Designing an antibody against a nuclear transport factor 2 family protein

The target is a nuclear transport factor 2 family protein from Pseudomonadota. Its site spans helices near the N-terminus, neighbouring strands and loops.

Target: MRGAAMTRSSGTVARSLAAELWRLFDAGRFRDALPLLSEDFEAHWPNTRERIRSREDFIALNENYPGAWRCTVRRIEEYTEGVVTVTEIGDGKTGFFAVSFFTVRAGRIAAAEEYFGENGPPPFDRSAWAERY

Starting antibody Fv: VH: EVQLQESGPSLVKPSQTLSLTCSVTGDSVTRGYYSWIRKFPGNKLEYMGYIEQVGYTYYHPSLKSRISITRDTSKNQYYLQLNSVTTEDTATYYCASGLVGVWGAGTTVTVSS VL: DIVLTQSPATLSVTPGDSVSLSCRASQSVGILLHWYQQKSHESPRLLIKYATELASGIPSRFSGSGSGTDFTLSINSVETEDFGMYFCQQLMEFPQTFGGGTKLEIK

Co-folded model of the target and the binder:
Amino acid sequence: MRGAAMTRSSGTVARSLAAELWRLFDAGRFRDALPLLSEDFEAHWPNTRERIRSREDFIALNENYPGAWRCTVRRIEEYTEGVVTVTEIGDGKTGFFAVSFFTVRAGRIAAAEEYFGENGPPPFDRSAWAERY
Amino acid sequence: EVQLQESGPSLVKPSQTLSLTCSVTGDSVTRGYYSWIRKFPGNKLEYMGYIEQVGYTYYHPSLKSRISITRDTSKNQYYLQLNSVTTEDTATYYCASGLVGVWGAGTTVTVSS
Amino acid sequence: DIVLTQSPATLSVTPGDSVSLSCRASQSVGILLHWYQQKSHESPRLLIKYATELASGIPSRFSGSGSGTDFTLSINSVETEDFGMYFCQQLMEFPQTFGGGTKLEIK
Repeated sequence: MRGAAMTRSSGTVARSLAAELWRLFDAGRFRDALPLLSEDFEAHWPNTRERIRSREDFIALNENYPGAWRCTVRRIEEYTEGVVTVTEIGDGKTGFFAVSFFTVRAGRIAAAEEYFGENGPPPFDRSAWAERY
Repeated sequence: EVQLQESGPSLVKPSQTLSLTCSVTGDSVTRGYYSWIRKFPGNKLEYMGYIEQVGYTYYHPSLKSRISITRDTSKNQYYLQLNSVTTEDTATYYCASGLVGVWGAGTTVTVSS
Repeated sequence: DIVLTQSPATLSVTPGDSVSLSCRASQSVGILLHWYQQKSHESPRLLIKYATELASGIPSRFSGSGSGTDFTLSINSVETEDFGMYFCQQLMEFPQTFGGGTKLEIK
């Protein structure tokens, strides 16, 4: 059980920034997230070999992404340089997970490196070894 | 837009537990983070703690031994429980959402015998 | 904890005056500082978010400036509805903290 009984002694600014970014994205309030990103922000998307050179482009790309998506944060984990989030993104029919490594400096998100995995059926019958859930 | 409404007793006796409810509309209590803030007589504000999207709670160090923040997803509510209150806990209590500072209307609680 | 020191504690002005309210942080908070207005018997009203951004629905006579440790809320041509309490909040470090407030009152 991971609900309200999980208490931490202190929270980091990195955790709060990532939580707020996903809250705003879930609400479709992409432009409101702009101040959370540093002026020299860049993002990398290794799945497609894409590099987003500015916070403005990152916001615009997400704002203009086709479809009506909801973002459900599944995990937030801190590390020395920032925070990693696991967020499920879906429209009620299809979805995917984003694993996002956010680097945080001076109270802003300075970089994102994000990995995507689509939801879907197993690629072949492997029920001899795995149960679906 | 997110709207927050506090409810609970206006009078609590010393040594009892203060229990407050925040009803959330316009957003899910699991899709953002939600906090409790109180304003003392004399206009001093104190950030008491919060619960984040994934369920972790964070409490002001001076309150950590007697505070609990919980939520109920089915009712879209979150709660403050403050144990062993004294007259120094007399304040207006606010629920609030996110970093942008969306606040509820507030509820005044007096701790008096 | 990050201490926010607001000055002056009280500012007495005539409607039409322009004023500046100060908030100083004991250590850098970057731009993670909000300004609120609170009138008697009301909840706090967000005026400025992230040091400089005017919140939705707030008149343009309000503005914010600063970053790091020194922040200013400016009101150009104070109106009668502007009297009340003003306070700053930092969000850089948990626990988040508030300044002691500035009371803006009619002279």

Residues are numbered sequentially along each chain. Antibody residues are marked VH or VL, and all others belong to the target. Every structure and binding effect described here is predicted by computation, not measured. Each mutant is built on and compared with the reference, the best design so far.

1. What happens on changing VH arginine 31 to isoleucine and VH valine 54 to serine? The arginine forms a salt bridge with Asp26 and hydrogen bonds to Thr72 and the Cys71 backbone, while the valine rests on Val73, Arg74 and Arg75. The mutant ranks far lower and has no reliable placement. Losing either the polar network or the nonpolar contact could explain this.

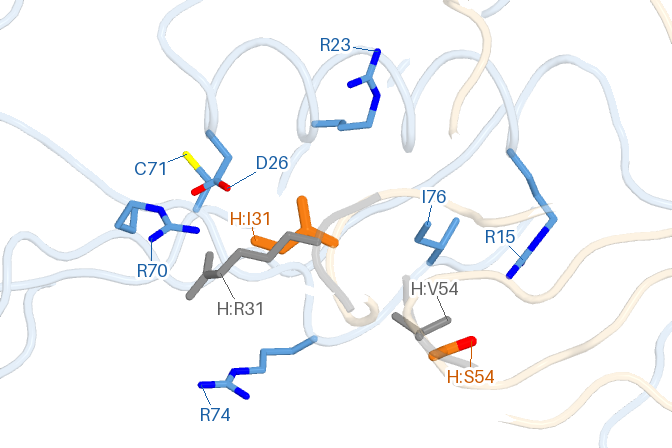
VH arginine 31 to isoleucine and VH valine 54 to serine near Asp26, Arg70 and Arg74, with old side chains gray, new ones orange and target residues blue. The close-ups each come from a single predicted structure, whose polar contacts are dashed; a bond that most other predictions lack is treated as absent in the text.

2. How does the design fare with VH tyrosine 33 to asparagine, VH valine 54 to glutamine and VH glycine 55 to leucine? The tyrosine contacts Ala19, the valine covers Val73 to Arg75, and the glycine grazes Met6. Predicted affinity is far lower. No dependable complex emerges, and the three effects cannot be separated.

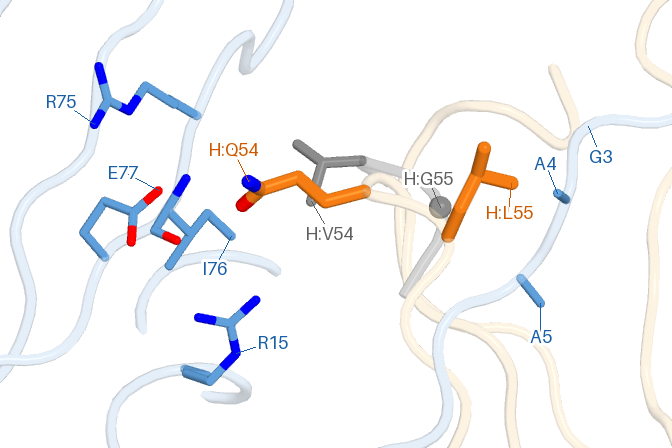
VH valine 54 to glutamine and VH glycine 55 to leucine near Arg15, Arg75 and Ile76.

3. What about VH valine 100 to arginine, where the valine only brushes Glu20? This mutant is expected to be a much weaker binder. Its position is uncertain, but a long, positive side chain may sit poorly near Arg23 and Arg29.

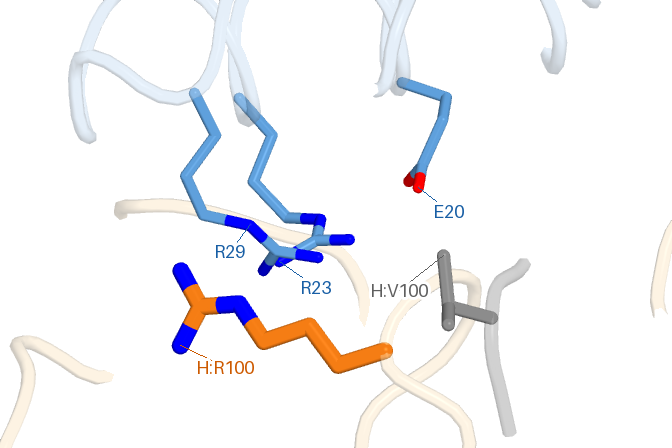
VH valine 100 to arginine, overlaid on the reference's pose, with Glu20, Arg23 and Arg29.

4. What does VH glycine 98 to valine do? The glycine lightly touches Glu20 and Arg23. The substitution is expected to hurt greatly, and the model settles on no pose. The CDR-H3 loop may lack room for a side chain or need glycine's flexibility.

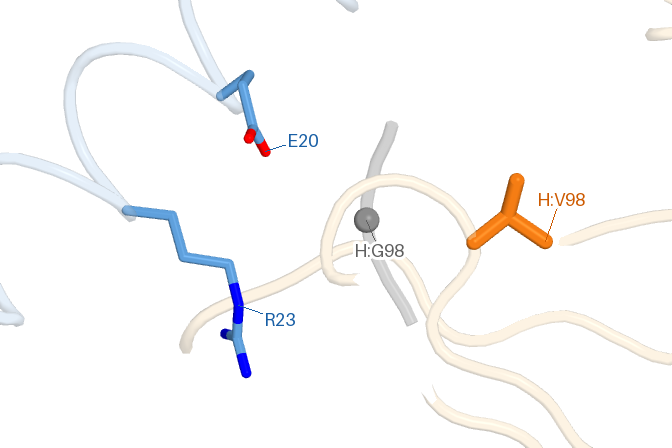
VH glycine 98 to valine beside Glu20 and Arg23.

5. How do VL isoleucine 31 to proline and VL tyrosine 50 to arginine play out? The isoleucine lies against Arg108, and the tyrosine against Pro35 and Leu36. The pair ranks far lower, without a trustworthy pose. Proline might distort its loop, or arginine might suit the nonpolar patch poorly.

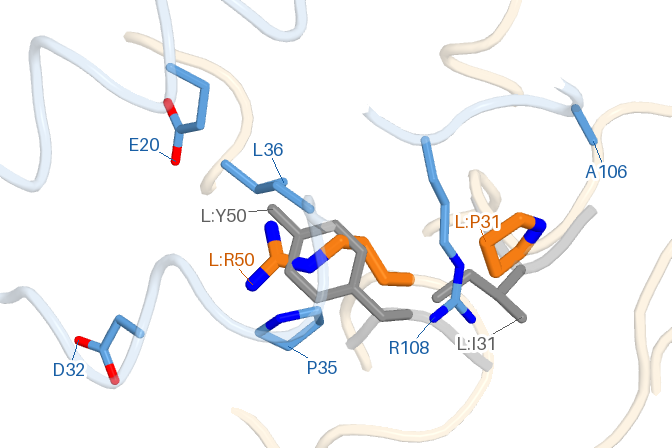
VL tyrosine 50 to arginine and VL isoleucine 31 to proline near Pro35, Leu36 and Arg108.

6. What comes of VL phenylalanine 94 to tyrosine, at a ring that skims Ser10 and Gly11? The mutant is predicted to bind more tightly and becomes the reference. The tyrosine meets Thr12 and hydrogen-bonds to Ser16, so the added hydroxyl probably anchors the ring. VH Tyr56 and VH Thr57 lose their contacts with Met6.

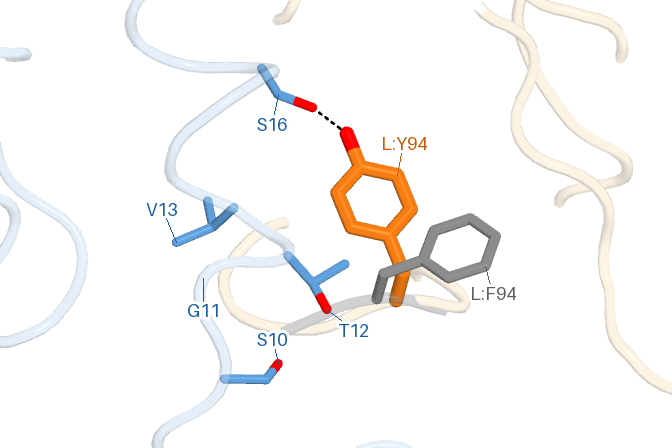
VL phenylalanine 94 to tyrosine with Ser10, Thr12 and Ser16.

7. How does VH valine 100 to glutamine compare? The valine has only its faint contact with Glu20. Predicted affinity is lower, even though the glutamine packs against Arg23 and hydrogen-bonds to it. The contacts do not explain the loss, though the loop may prefer a compact, nonpolar residue.

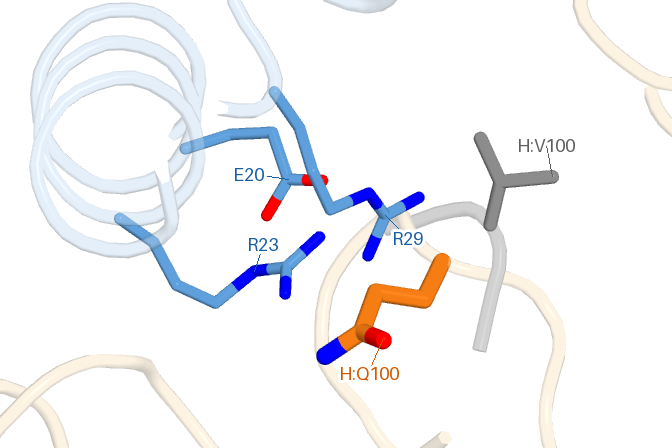
VH valine 100 to glutamine with Glu20, Arg23 and Arg29.

8. What follows from VH tyrosine 56 to serine, VH leucine 99 to isoleucine and VL isoleucine 31 to valine? The tyrosine leans on Arg15, the leucine on Ser16, Leu17 and Glu20, and the isoleucine on Arg108. The mutant ranks lower. The serine hydrogen-bonds to Arg15 and the valine still meets Arg108, but VH Ile99 loses Ser16 and Leu17. Reduced packing overall is a plausible cause.

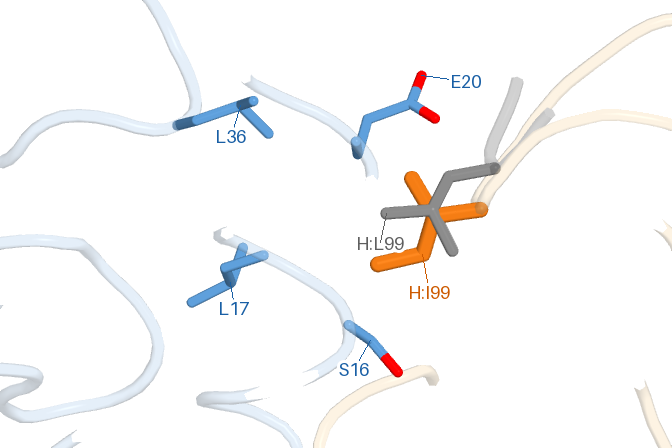
VH leucine 99 to isoleucine with Ser16, Leu17, Glu20 and Leu36.

9. And VH glutamate 52 to aspartate, VH leucine 99 to phenylalanine and VL glutamate 53 to isoleucine? The VH glutamate pairs with Arg15, the leucine contacts Ser16, Leu17 and Glu20, and the VL glutamate hardly reaches Pro35. Predicted affinity is higher, and all three are carried forward. The aspartate keeps the salt bridge, the phenylalanine extends to Leu36, and the isoleucine settles against Pro35. Fuller coverage of this nonpolar patch may explain their joint gain.

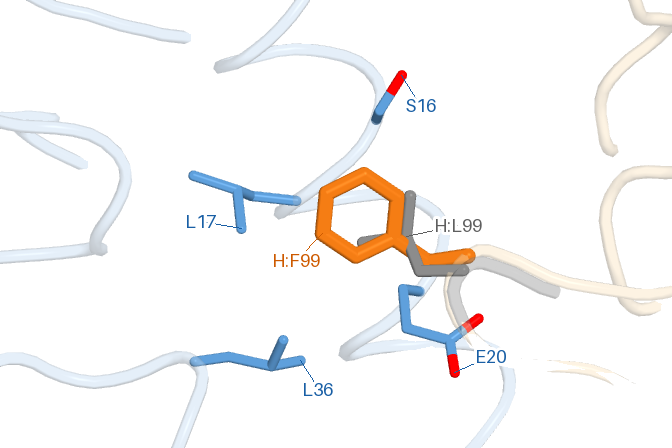
VH leucine 99 to phenylalanine with Ser16, Leu17, Glu20 and Leu36.

10. What is the effect of VH tyrosine 50 to valine with VH glycine 98 to alanine? The tyrosine grazes Thr12, Arg15 and Ser16, and the glycine Glu20 and Arg23. The mutant is predicted to bind far more weakly. Neither new residue keeps a stable target contact, and VL Tyr94 loses its packing against Ser16. Either original residue may help shape the binding surface.

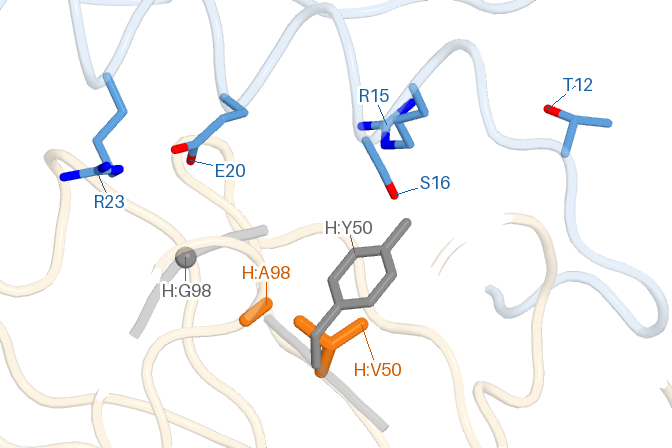
VH tyrosine 50 to valine and VH glycine 98 to alanine near Arg15, Ser16 and Glu20.

11. What if VH arginine 31 to isoleucine is paired with VH tyrosine 56 to asparagine? The arginine bonds to Asp26, Cys71 and Thr72, and the tyrosine rests on Arg15. The mutant ranks far lower. The isoleucine touches Arg23 and Asp26 but cannot supply those bonds, while the asparagine scarcely reaches Arg15 and Ile76. Both losses may contribute.

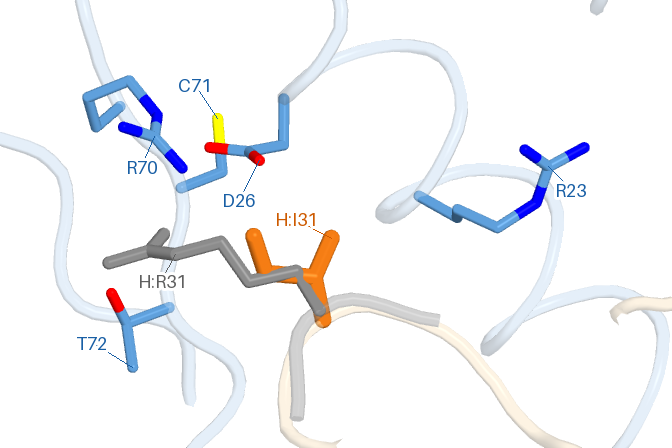
VH arginine 31 to isoleucine with Arg23, Asp26, Cys71 and Thr72.

12. How does VH glycine 98 to lysine fare, given the glycine's light contact with Glu20 and Arg23? It is expected to hurt severely, leaving no credible pose. As with valine, crowding or backbone strain seems likely, outweighing any attraction to Glu20.

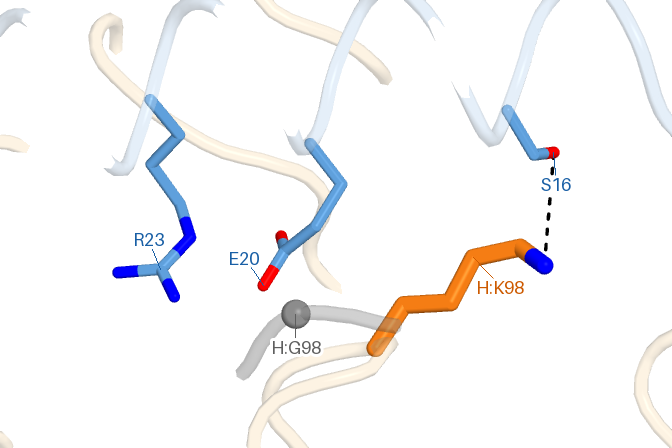
VH glycine 98 to lysine with Ser16, Glu20 and Arg23.

13. What do VH tyrosine 33 to phenylalanine and VL leucine 32 to methionine bring? The tyrosine sits on Ala19 and the leucine on Gly107. The mutant is expected to be a stronger binder and becomes the reference. The phenylalanine spans Ser16, Ala19 and Glu20, and the methionine reaches Arg108. VH Tyr50 also gains packing on Ser16, and VL Lys49 a salt bridge with Asp32. A closer fit from either substitution could be responsible.

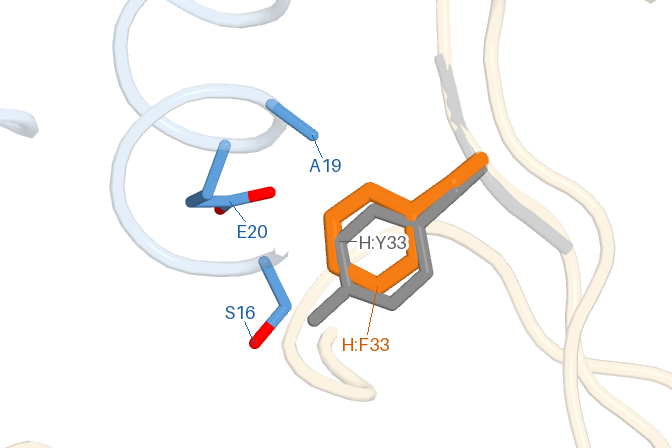
VH tyrosine 33 to phenylalanine with Ser16, Ala19 and Glu20.

14. What results from VH valine 54 to aspartate, where the valine lies along Val73 to Ile76? The mutant is predicted to bind more weakly. The aspartate forms a salt bridge with Arg15 but gives up the strand packing. That packing seems more valuable, consistent with the serine and glutamine mutants at this position.

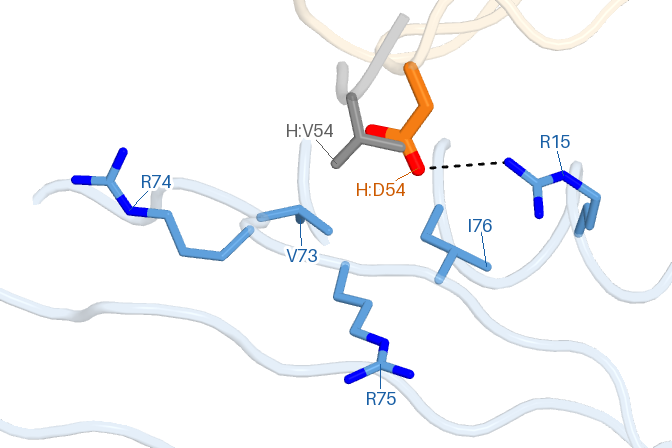
VH valine 54 to aspartate with Arg15 and Val73 to Ile76.

15. What about VH glutamine 53 to serine with VH tyrosine 56 to serine? The glutamine hydrogen-bonds to the Ala19 backbone and packs against Ala19 and Val73, while the tyrosine contacts Arg15. Predicted affinity is lower. VH Ser53 only skims Val73 and Ile76, and VH Ser56 trades packing for a hydrogen bond to Arg15. Either may be too short to fill the space.

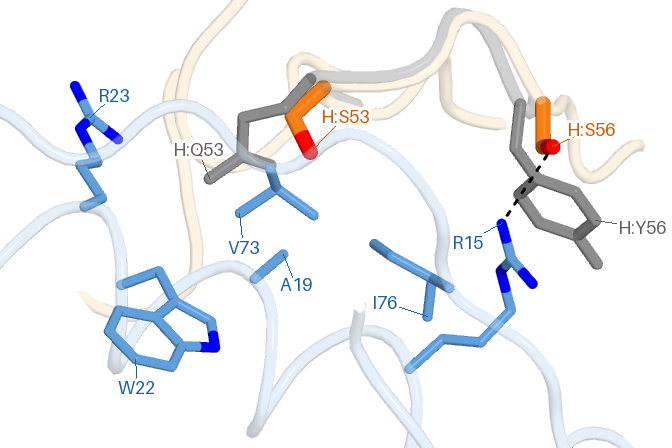
VH glutamine 53 to serine and VH tyrosine 56 to serine near Arg15, Ala19 and Val73.

16. What does VH phenylalanine 33 to tyrosine do to a ring lying on Ser16, Ala19 and Glu20? The mutant ranks about the same, and the reference stays. The tyrosine packs only against Ala19, yet either ring appears adequate. This suggests that VL Met32 supplied most of the gain in mutant 13.

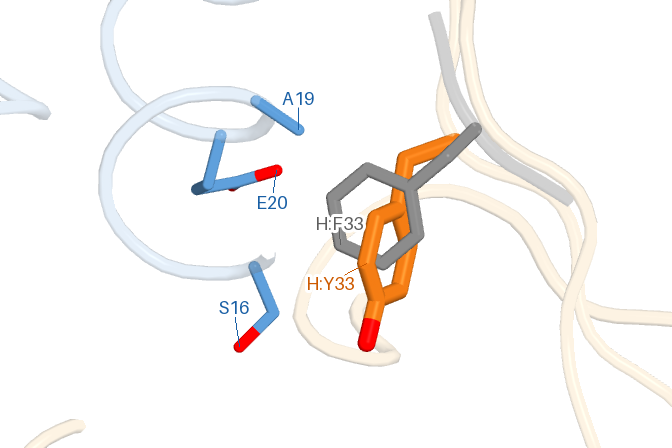
VH phenylalanine 33 to tyrosine with Ser16, Ala19 and Glu20.

The best design is mutant 13, which ranks far higher than the start and has a confidently predicted interface. Its substitutions are Phe33, Asp52 and Phe99 in VH, and Met32, Ile53 and Tyr94 in VL.

Final design: VH: EVQLQESGPSLVKPSQTLSLTCSVTGDSVTRGFYSWIRKFPGNKLEYMGYIDQVGYTYYHPSLKSRISITRDTSKNQYYLQLNSVTTEDTATYYCASGFVGVWGAGTTVTVSS VL: DIVLTQSPATLSVTPGDSVSLSCRASQSVGIMLHWYQQKSHESPRLLIKYATILASGIPSRFSGSGSGTDFTLSINSVETEDFGMYFCQQLMEYPQTFGGGTKLEIK

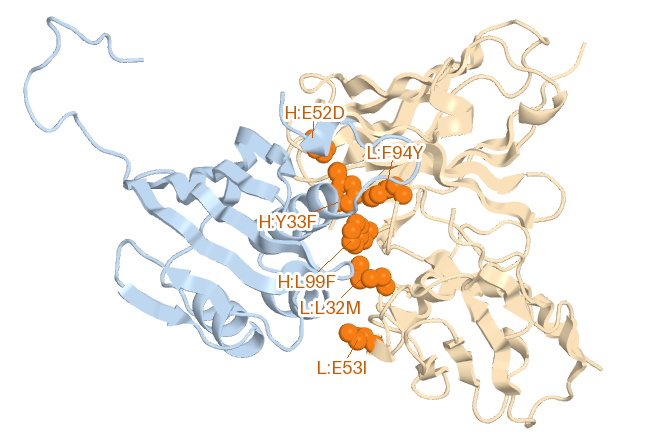
The final complex, with the target pale blue, the antibody pale orange and side chains that differ from the start as orange spheres.

What does this target want from a binder? Along the helix from Ser16 to Glu20, the predictions favor aromatic rings: tyrosine at VL 94 to hydrogen-bond with Ser16, phenylalanine or tyrosine at VH 33, and phenylalanine at VH 99. They favor nonpolar packing from VH Val54 on Val73 to Ile76, from VL Tyr50 and VL Ile53 around Pro35, and from VL Met32 on Arg108. The favored polar contacts are VH Arg31 with Asp26 and Thr72, VH Gln53 with the Ala19 backbone, and an acid at VH 52 with Arg15, beside VH Tyr56. Many of these preferences rest on combined substitutions, so their individual weight is uncertain.

The predictions argue against any side chain at VH 98, long polar ones at VH 100, and polar replacements at VH 54. A new hydrogen bond or salt bridge is not expected to help when it costs established packing.